Q: What are the target and the starting design?

Target: MVKYSYNDVADWFLVEGKGKISPKKLQKLVYYAYAWVLTLLNDSSEELNIRLFDDAKFEAWVHGPVLRDLHAEYASYGFENIEEPKEQPEFVEDIQDILEQVWEVYGNYSADQLESMTHQEKPWRNARKDLSPLDSSSTLIDDRDIFNCYIQRVG

Starting binder: ELDLEDEGYDKDTATILYSKYTESQIKEIVKFLLRNIRHGKGNTDDYQSILVDIMEFLWKKSKYKTLKEFKKWWDKYIEEVDKEVEEEE

Folding the sequences together gives this model.
């Protein structure tokens, strides 16, 4: 698979969202894109050879799955929409199809709805199992947990 | 085709989490966050993001028409709370 950066995925959603994407919502959309590529393009949790990107890893923050460097890049926007011009990156057909489906399914949820959804899923919960709701964390979310969670949703 | 769960969530997380607290209790949470950020304890970026949630919650409850006007109040509020944290140390 052609190797992409997490920033390529983020830029794609920023363009697709037409200026209506907050930093919190961006993180969740990138997470769902990563999760579905991981699930749909690999055959088993024992051999996760295909990843949408490998230059960043999701941490289990209070706000759900977060890429730290992506957070730092857009933190100055607070809860407001990111209004930066971006060129939409090109992805191979299989990835492009998955990104479009992720946008269709998740793009109309609010940032808080998406965050709440990730709080109810095992990948985030497993990474925070000994923490109280407001305890901060940098614990990495396990890709095998992501695959095992999302494979159950494949028809 | 993706087979996705529909959780039906409509609620603003910041509103749900903070709606039951008094102003005094919110202030204690802000003090906790500022103290940890000041001392580099834990994931301070995560704590900063919680402050953003509290700012949004308080703005939605306020009578300020714009975020720009509210942020002037918020900056003063944070400055005052931060001074209290410093004095308690």
């Amino acid at each position: 698979m052609v190797k992409y950066s997490y920033n390529d995925v983020a830029d794609w959603f920023l363009v697709e969202g037409k200026g209506k994407i907050s930093p919190k919502k961006l993180q969740k959309l990138v997470y769902y894109a990563y999760a579905w590529v991981l699930t749909l393009l690999n055959d088993s949790s024992e051999e996760l050879n295909i990843r949408l990107f490998d230059d960043a890893k999701f941490e289990a923050w209070v706000h759900g799955p977060v890429l730290r460097d992506l957070h730092a890049e857009y933190a100055s926007y607070g809860f407001e929409n990111i209004e930066e011009p971006k060129e939409q990156p090109e992805f191979v057909e299989d990835i492009q199809d998955i990104l479009e489906q992720v946008w269709e399914v998740y793009g109309n949820y609010s940032a808080d709805q998406l965050e709440s959804m990730t709080h109810q899923e095992k990948p985030w919960r497993n990474a925070r199992k000994d923490l109280s709701p407001l305890d901060s964390s940098s614990t990495l979310i396990d890709d095998r947990d992501i695959f095992n969670c999302y494979i159950q949703r494949v028809g | 085709e993706l087979d996705l769960e529909d959780e039906g969530y409509d609620k603003d997380t910041a509103t749900i989490l903070y709606s039951k607290y008094t102003e005094s209790q919110i202030k204690e949470i802000v003090k906790f966050l500022l103290r940890n950020i000041r001392h580099g304890k834990g994931n301070t970026d995560d704590y900063q993001s919680i402050l953003v949630d509290i700012m949004e919650f308080l703005w939605k409850k306020s009578k300020y028409k714009t975020l720009k006007e509210f942020k002037k109040w918020w900056d003063k509020y944070i400055e005052e709370v931060d001074k209290e944290v410093e004095e308690e140390e």

A: The target is an antitoxin SocA-like Panacea domain-containing protein from Lactobacillaceae, and the design is an 89-residue minibinder. Every structure and binding outcome here is computed, not measured.

The binder's Asn43, Asp45, Asp46 and Tyr47 meet a target patch formed by Trp61, Val62, Arg68, Ser136 and Ser137. Farther along binder helix 3, Asp53 forms a salt bridge with target Lys24, while Val52, Met55, Glu56 and Trp59 gather around target Phe79. The binder's N-terminal stretch also touches the target. Each step is compared with the parent, the best design so far.

Q: Does N43H raise, lower or preserve binding?

A: It lowers predicted binding sharply. The binder's loop residue Asn43 rests against target Trp61 and hydrogen-bonds with Arg68, Ser136 and Ser137. With histidine, no reliable complex emerges, perhaps because a ring cannot reproduce the small amide's bonding geometry.

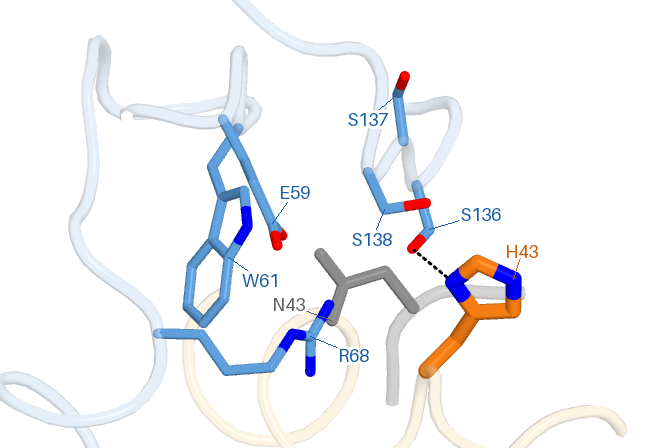
N43H near target Trp61, Arg68 and Ser136 to Ser138, with the old side chain gray, the new one orange and target residues blue. Here and below, any dashes link polar atoms that lie close in one sampled model; the description keeps to bonds found in a majority of the models.

Q: Would S49K be worth keeping?

A: No, predicted binding falls steeply. Ser49, in binder helix 3, hydrogen-bonds through its backbone to target His63. The lysine variant has no dependable placement; a long, charged side chain may not fit so near the target.

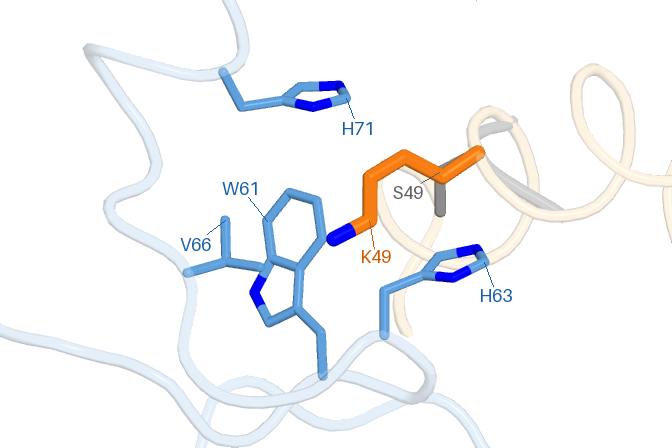
S49K overlaid on the parent's pose, near target Trp61 and His63.

Q: What is the verdict on D6Y with E56I?

A: A major hindrance, as modelled. The binder's Asp6, in helix 1, grazes target Tyr109, while its Glu56 lies against target Phe79, near the like-charged Asp112. Both acids give way to bulky neutral residues and the pose becomes uncertain, but neither replacement can be singled out.

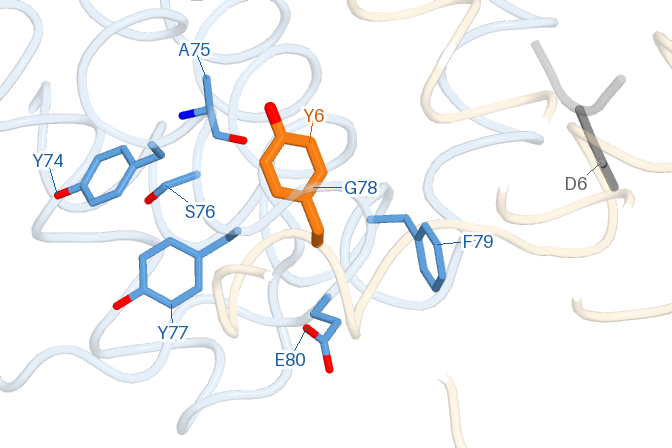
D6Y overlaid on the parent's pose, with target residues Tyr74 to Glu80.

Q: How do D46I and E56D together affect binding strength?

A: Predicted strength drops greatly, with no trustworthy pose. The binder's Asp46 nestles among target Trp61, Val62 and Ser136 and hydrogen-bonds to the Val62 backbone. Isoleucine's side chain cannot make that bond, a plausible cause, though the acid at binder position 56 also shortens.

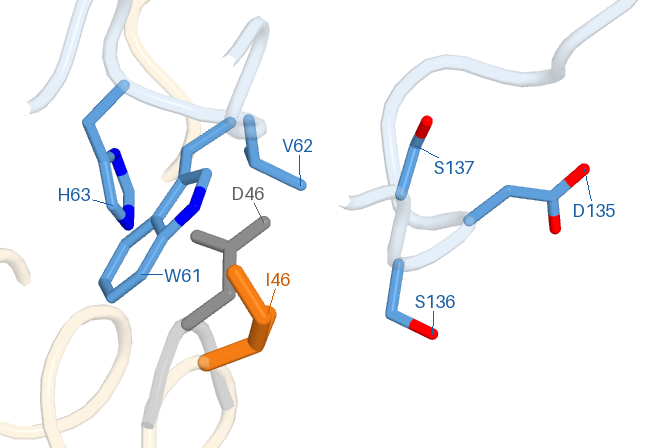
D46I beside target Trp61, Val62 and Ser136.

Q: Would you expect E7T with N43Y to help engagement?

A: No, the pair should hinder it badly. The binder's Glu7 has no lasting target contact, whereas its Asn43 makes several hydrogen bonds. The variant finds no convincing position. As with histidine, the ring at 43 is the likelier culprit.

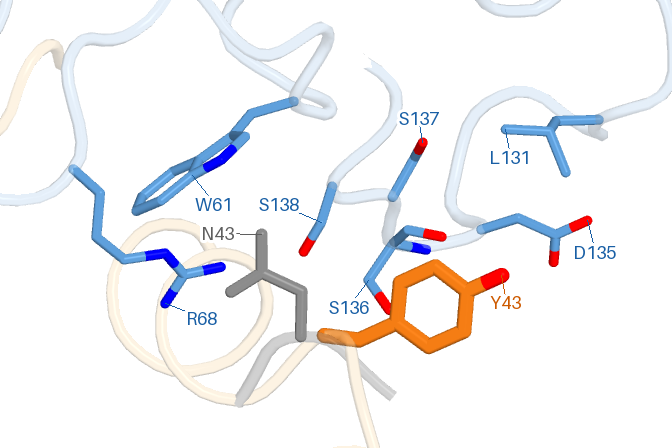
N43Y overlaid on the parent's pose, near target Trp61, Arg68 and Ser137.

Q: Does Y9F strengthen, weaken or preserve binding?

A: It strengthens predicted binding greatly and enters the parent. The binder's loop residue Tyr9 touches target Gln120 and bonds through its backbone to Gln113; Phe9 instead lies against target Pro133. Binder Ile50 also gains target Leu134, although binder Asn43 loses its bond to target Arg68. Removing the hydroxyl may suit the ring to the nonpolar Pro133 and Leu134 patch.

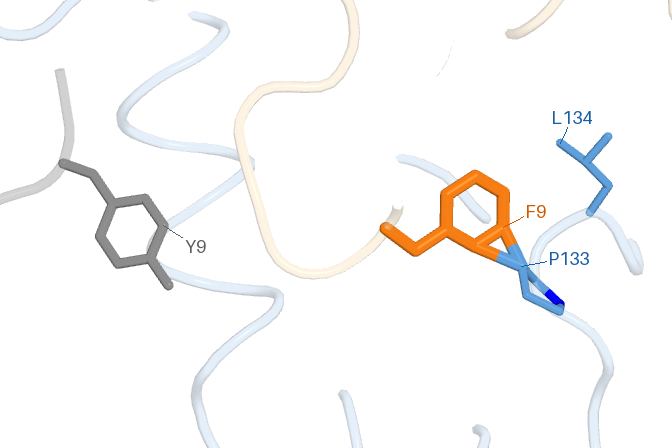
Y9F near target Pro133 and Leu134, with the old binder overlaid on the new pose.

Q: Would D46N be worth adopting?

A: No, computed binding declines severely, leaving no reliable pose. In this parent, Asp46 hydrogen-bonds to the backbones of target Val62 and Ser137. Asparagine is similar in size but neutral, and trades an acceptor oxygen for a donor group, so the site probably needs a carboxylate.

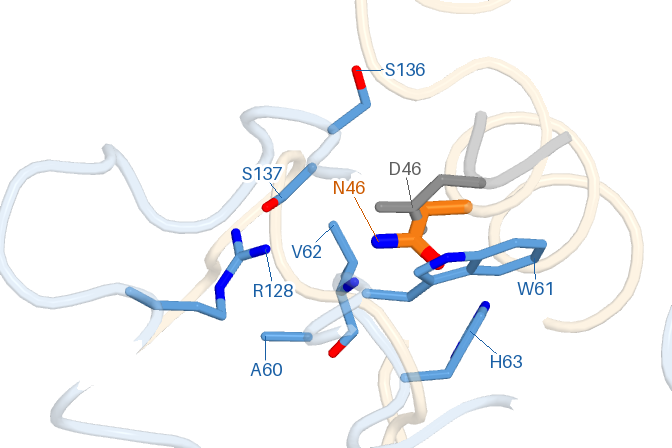
D46N overlaid on the parent's pose, near target Val62, Arg128 and Ser137.

Q: Is E56M a help, a hindrance or neither?

A: A large predicted hindrance. Methionine might seem suited to target Phe79, and it removes the binder's charge beside target Asp112. Yet the complex becomes uncertain, which the contacts of binder Glu56 do not explain.

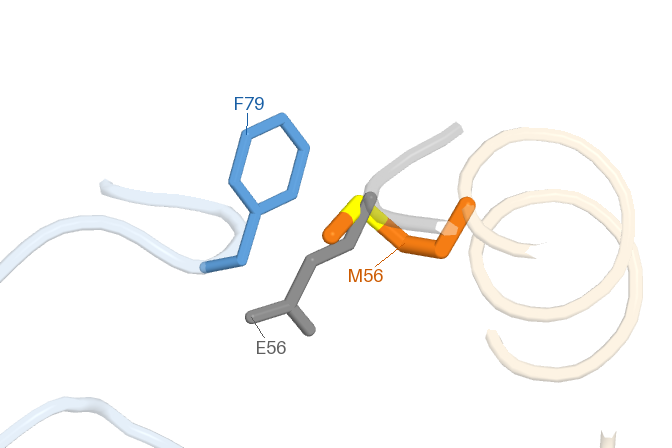
E56M beside target Phe79.

Q: What is the impact of D46E with Y47N?

A: Predicted binding decreases greatly. Binder Glu46 keeps both bonds to the target backbone and adds a salt bridge with target Arg128, but stops packing against Val62. Binder Asn47 still bonds to target Ser136, but loses tyrosine's packing and its bond to that residue's backbone. Contacts with target Leu134 also rearrange. A looser fit may outweigh the salt bridge, with either replacement responsible.

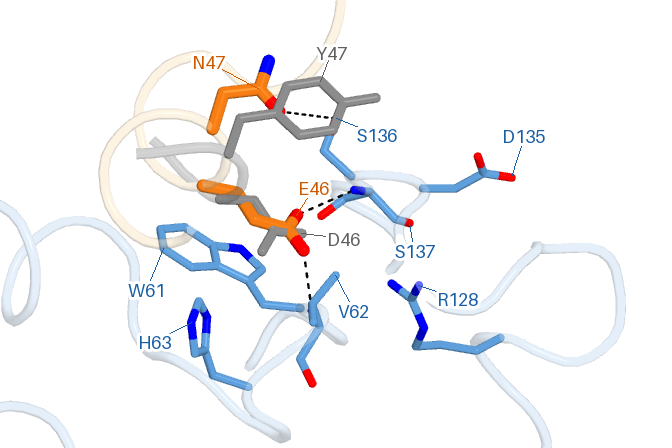
D46E and Y47N near target Val62, Arg128 and Ser136.

Q: Should K60E help the binder engage?

A: No, modelled engagement is essentially unchanged, and the parent stays. Lys60, in binder helix 3, only brushes target Asp112, and glutamate makes no persistent contact. This position seems too peripheral for charge reversal to matter.

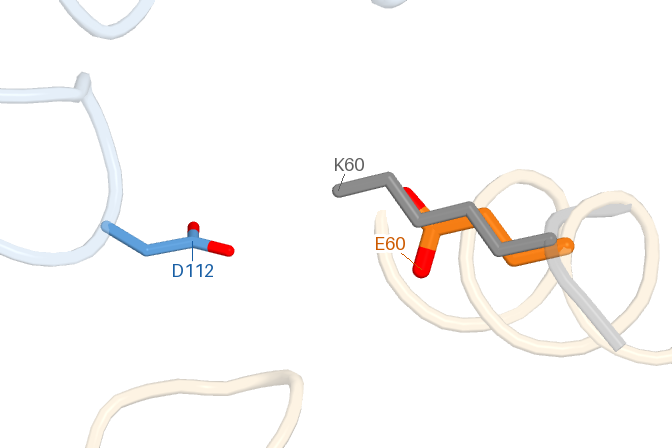
K60E near target Asp112.

Q: Do F32Y and M55K together raise, lower or preserve binding?

A: They raise predicted binding, and both are carried forward. In binder helix 2, Tyr32 skims target Leu134 as phenylalanine does, and also Asp135. Binder Lys55 keeps methionine's contact with target Phe79, plausibly through its hydrocarbon stem. Elsewhere, binder Lys11 gains a backbone bond to target Ser116 and binder Leu17 meets target Leu134, while contacts with target His63 are lost. The credit cannot be divided.

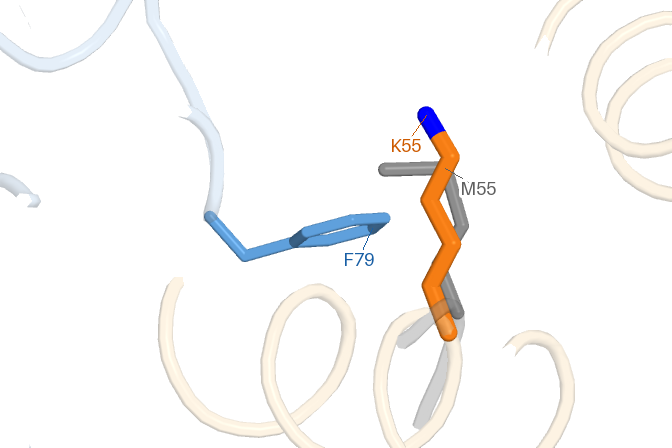
M55K beside target Phe79.

Q: Would D10P with I29K be worth keeping?

A: No, predicted binding declines. Binder Pro10 settles against target Ser116, which aspartate only grazes. However, Ile29 in binder helix 2 packs against target Leu134, and lysine hardly reaches it. Binder Thr13 also loses contacts with target Val62 and Glu115. Lost hydrophobic packing or a stiffened loop could be responsible.

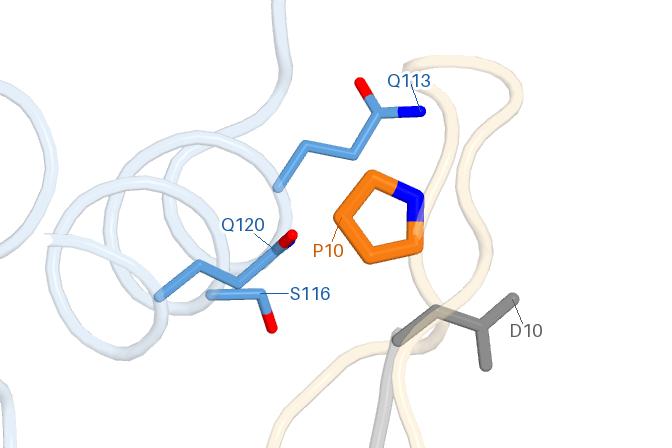
D10P near target Gln113, Ser116 and Gln120, with the old binder overlaid on the new pose.

Q: What is the verdict on E56D alone?

A: Neither help nor hindrance in the predictions, so it is not adopted. Like glutamate, binder Asp56 touches target Phe79 and sits near Asp112. Given the methionine result, acidity may matter more than length here. This also points toward D46I in the earlier pair, although the parent differs.

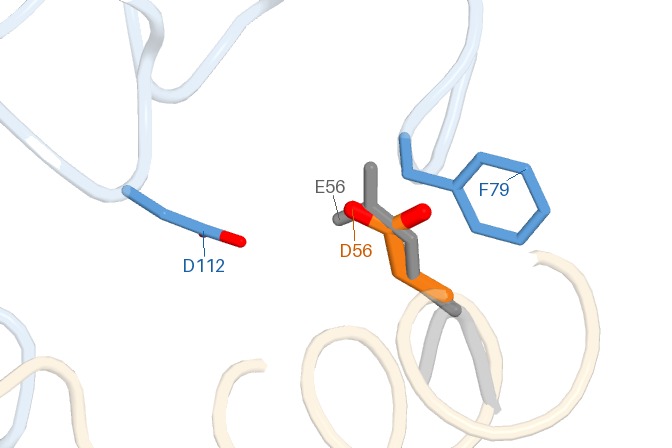
E56D beside target Phe79 and Asp112.

Q: How do F9E and T13D together affect binding strength?

A: Computed strength is about the same, and the parent stays. Binder Phe9 by now only skims target Ser116 and Gln120; glutamate skims Asn108, Ser110 and Gln113. Binder Thr13 packs against target Val62 and bonds to Glu115, whereas aspartate just brushes Asp112. The pose shifts and binder Asp53 regains target His63, suggesting that this loop's contacts can be traded for others.

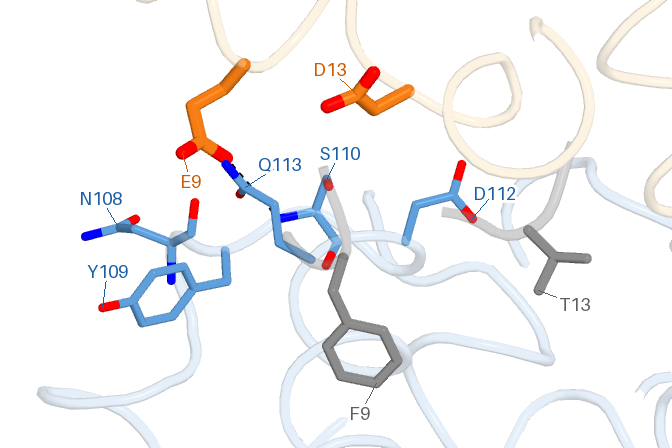
F9E and T13D near target Asn108, Asp112 and Gln113, with the old binder overlaid on the new pose.

Q: Would you expect L67M to help?

A: No, it should hinder engagement. Leu67, in binder helix 4, packs against target Phe79 and Glu80, while methionine keeps only Phe79. Branched leucine probably fills this space better.

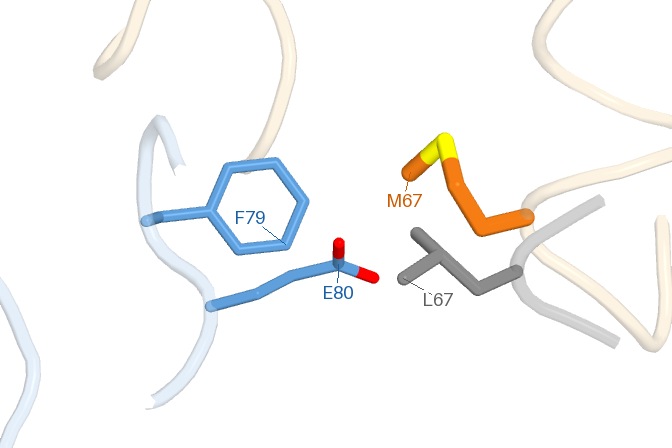
L67M beside target Phe79 and Glu80.

Q: Does L17N raise, lower or preserve binding?

A: It raises predicted binding and joins the parent. The binder's loop residue Leu17 touches target Leu134, while asparagine has no stable target contact. The pose shifts: binder Glu5 and Phe9 reach target Pro133, binder Thr13 bonds to target Ser116 as the binder's Lys11 lets go, and binder Asp12 leaves the like-charged target Asp112. The benefit seems indirect, through a better-seated loop.

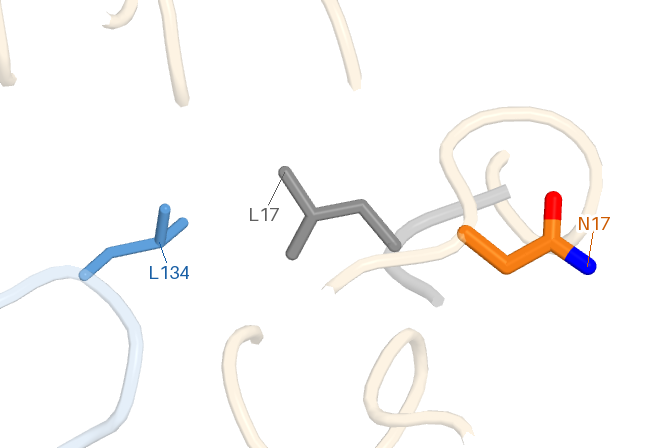
L17N near target Leu134.

Q: Would I29T with Y47W be worth adopting?

A: No, modelled binding declines. Binder Trp47 retains a bond to target Ser136 and extends its packing to Leu134 and Asp135. Binder Thr29, however, largely gives up isoleucine's contact with target Leu134. That echoes I29K, though neither replacement at 29 is made alone.

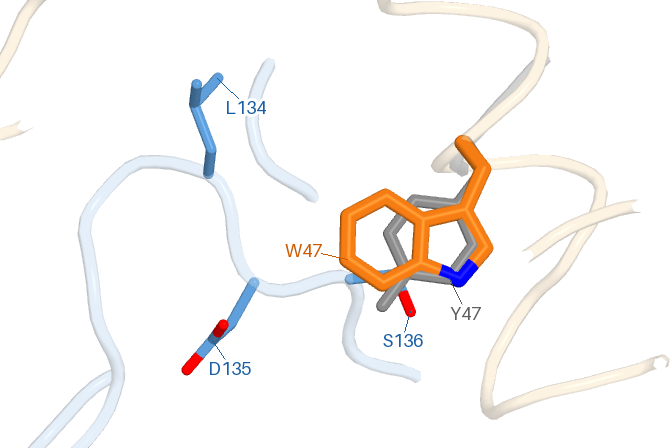
Y47W beside target Leu134, Asp135 and Ser136.

Q: Is N43S a help, a hindrance or neither?

A: A severe predicted hindrance. Binder Ser43 keeps bonds to target Arg68 and Ser136, but loses asparagine's packing against Trp61 and Ser137 and its bonds to Ser137 and Ser138. The binder's N-terminal contacts also rearrange. With both smaller and larger residues faring poorly, the site appears to need asparagine's particular reach and shape.

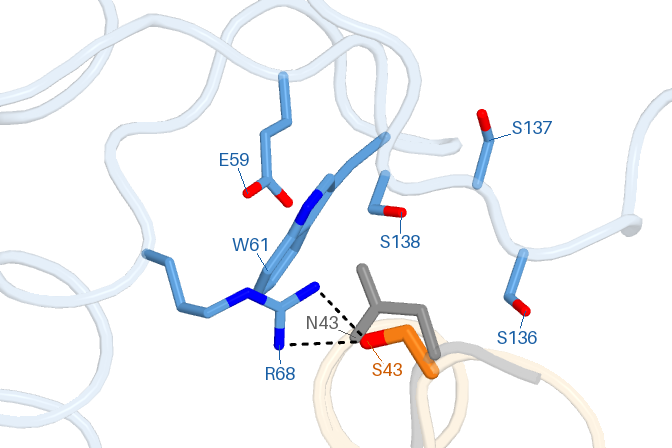
N43S near target Trp61, Arg68, Ser137 and Ser138.

Q: Which design is best overall?

A: The one carrying Y9F, L17N, F32Y and M55K. Its predicted binding is far better than the start's, and its interface is modelled with confidence.

Final binder: ELDLEDEGFDKDTATINYSKYTESQIKEIVKYLLRNIRHGKGNTDDYQSILVDIKEFLWKKSKYKTLKEFKKWWDKYIEEVDKEVEEEE

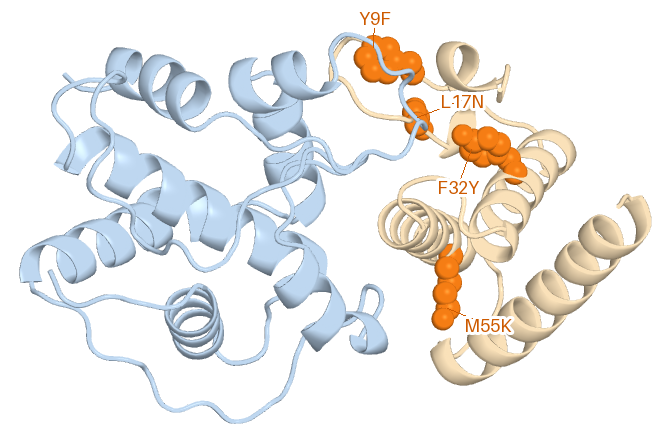
The final complex, with the target pale blue, the binder pale orange and side chains that differ from the start as orange spheres.

Q: What does this target want from a binder?

A: The predictions favor a precise polar anchor: binder Asn43 and Asp46 against target Trp61, Val62, Arg68 and Ser136 to Ser138. Binder Asp45 and Asp53 supply salt bridges to target Arg68 and Lys24, and binder Tyr47 bonds to target Ser136, though none of these three is varied alone.

They also favor covering two nonpolar patches. Target Phe79 takes the binder's Val52, Lys55, Trp59 and branched Leu67, with an acid at 56. Target Pro133 and Leu134 take the binder's hydrophobic Phe9, Ile16, Ile29 and Ile50. The N-terminal loop is more adaptable, preferring polar asparagine to leucine at 17.

The predictions argue against resizing binder Asn43, neutralizing Asp46, placing lysine at 49 or methionine at 56 or 67, and, less certainly, making position 29 polar.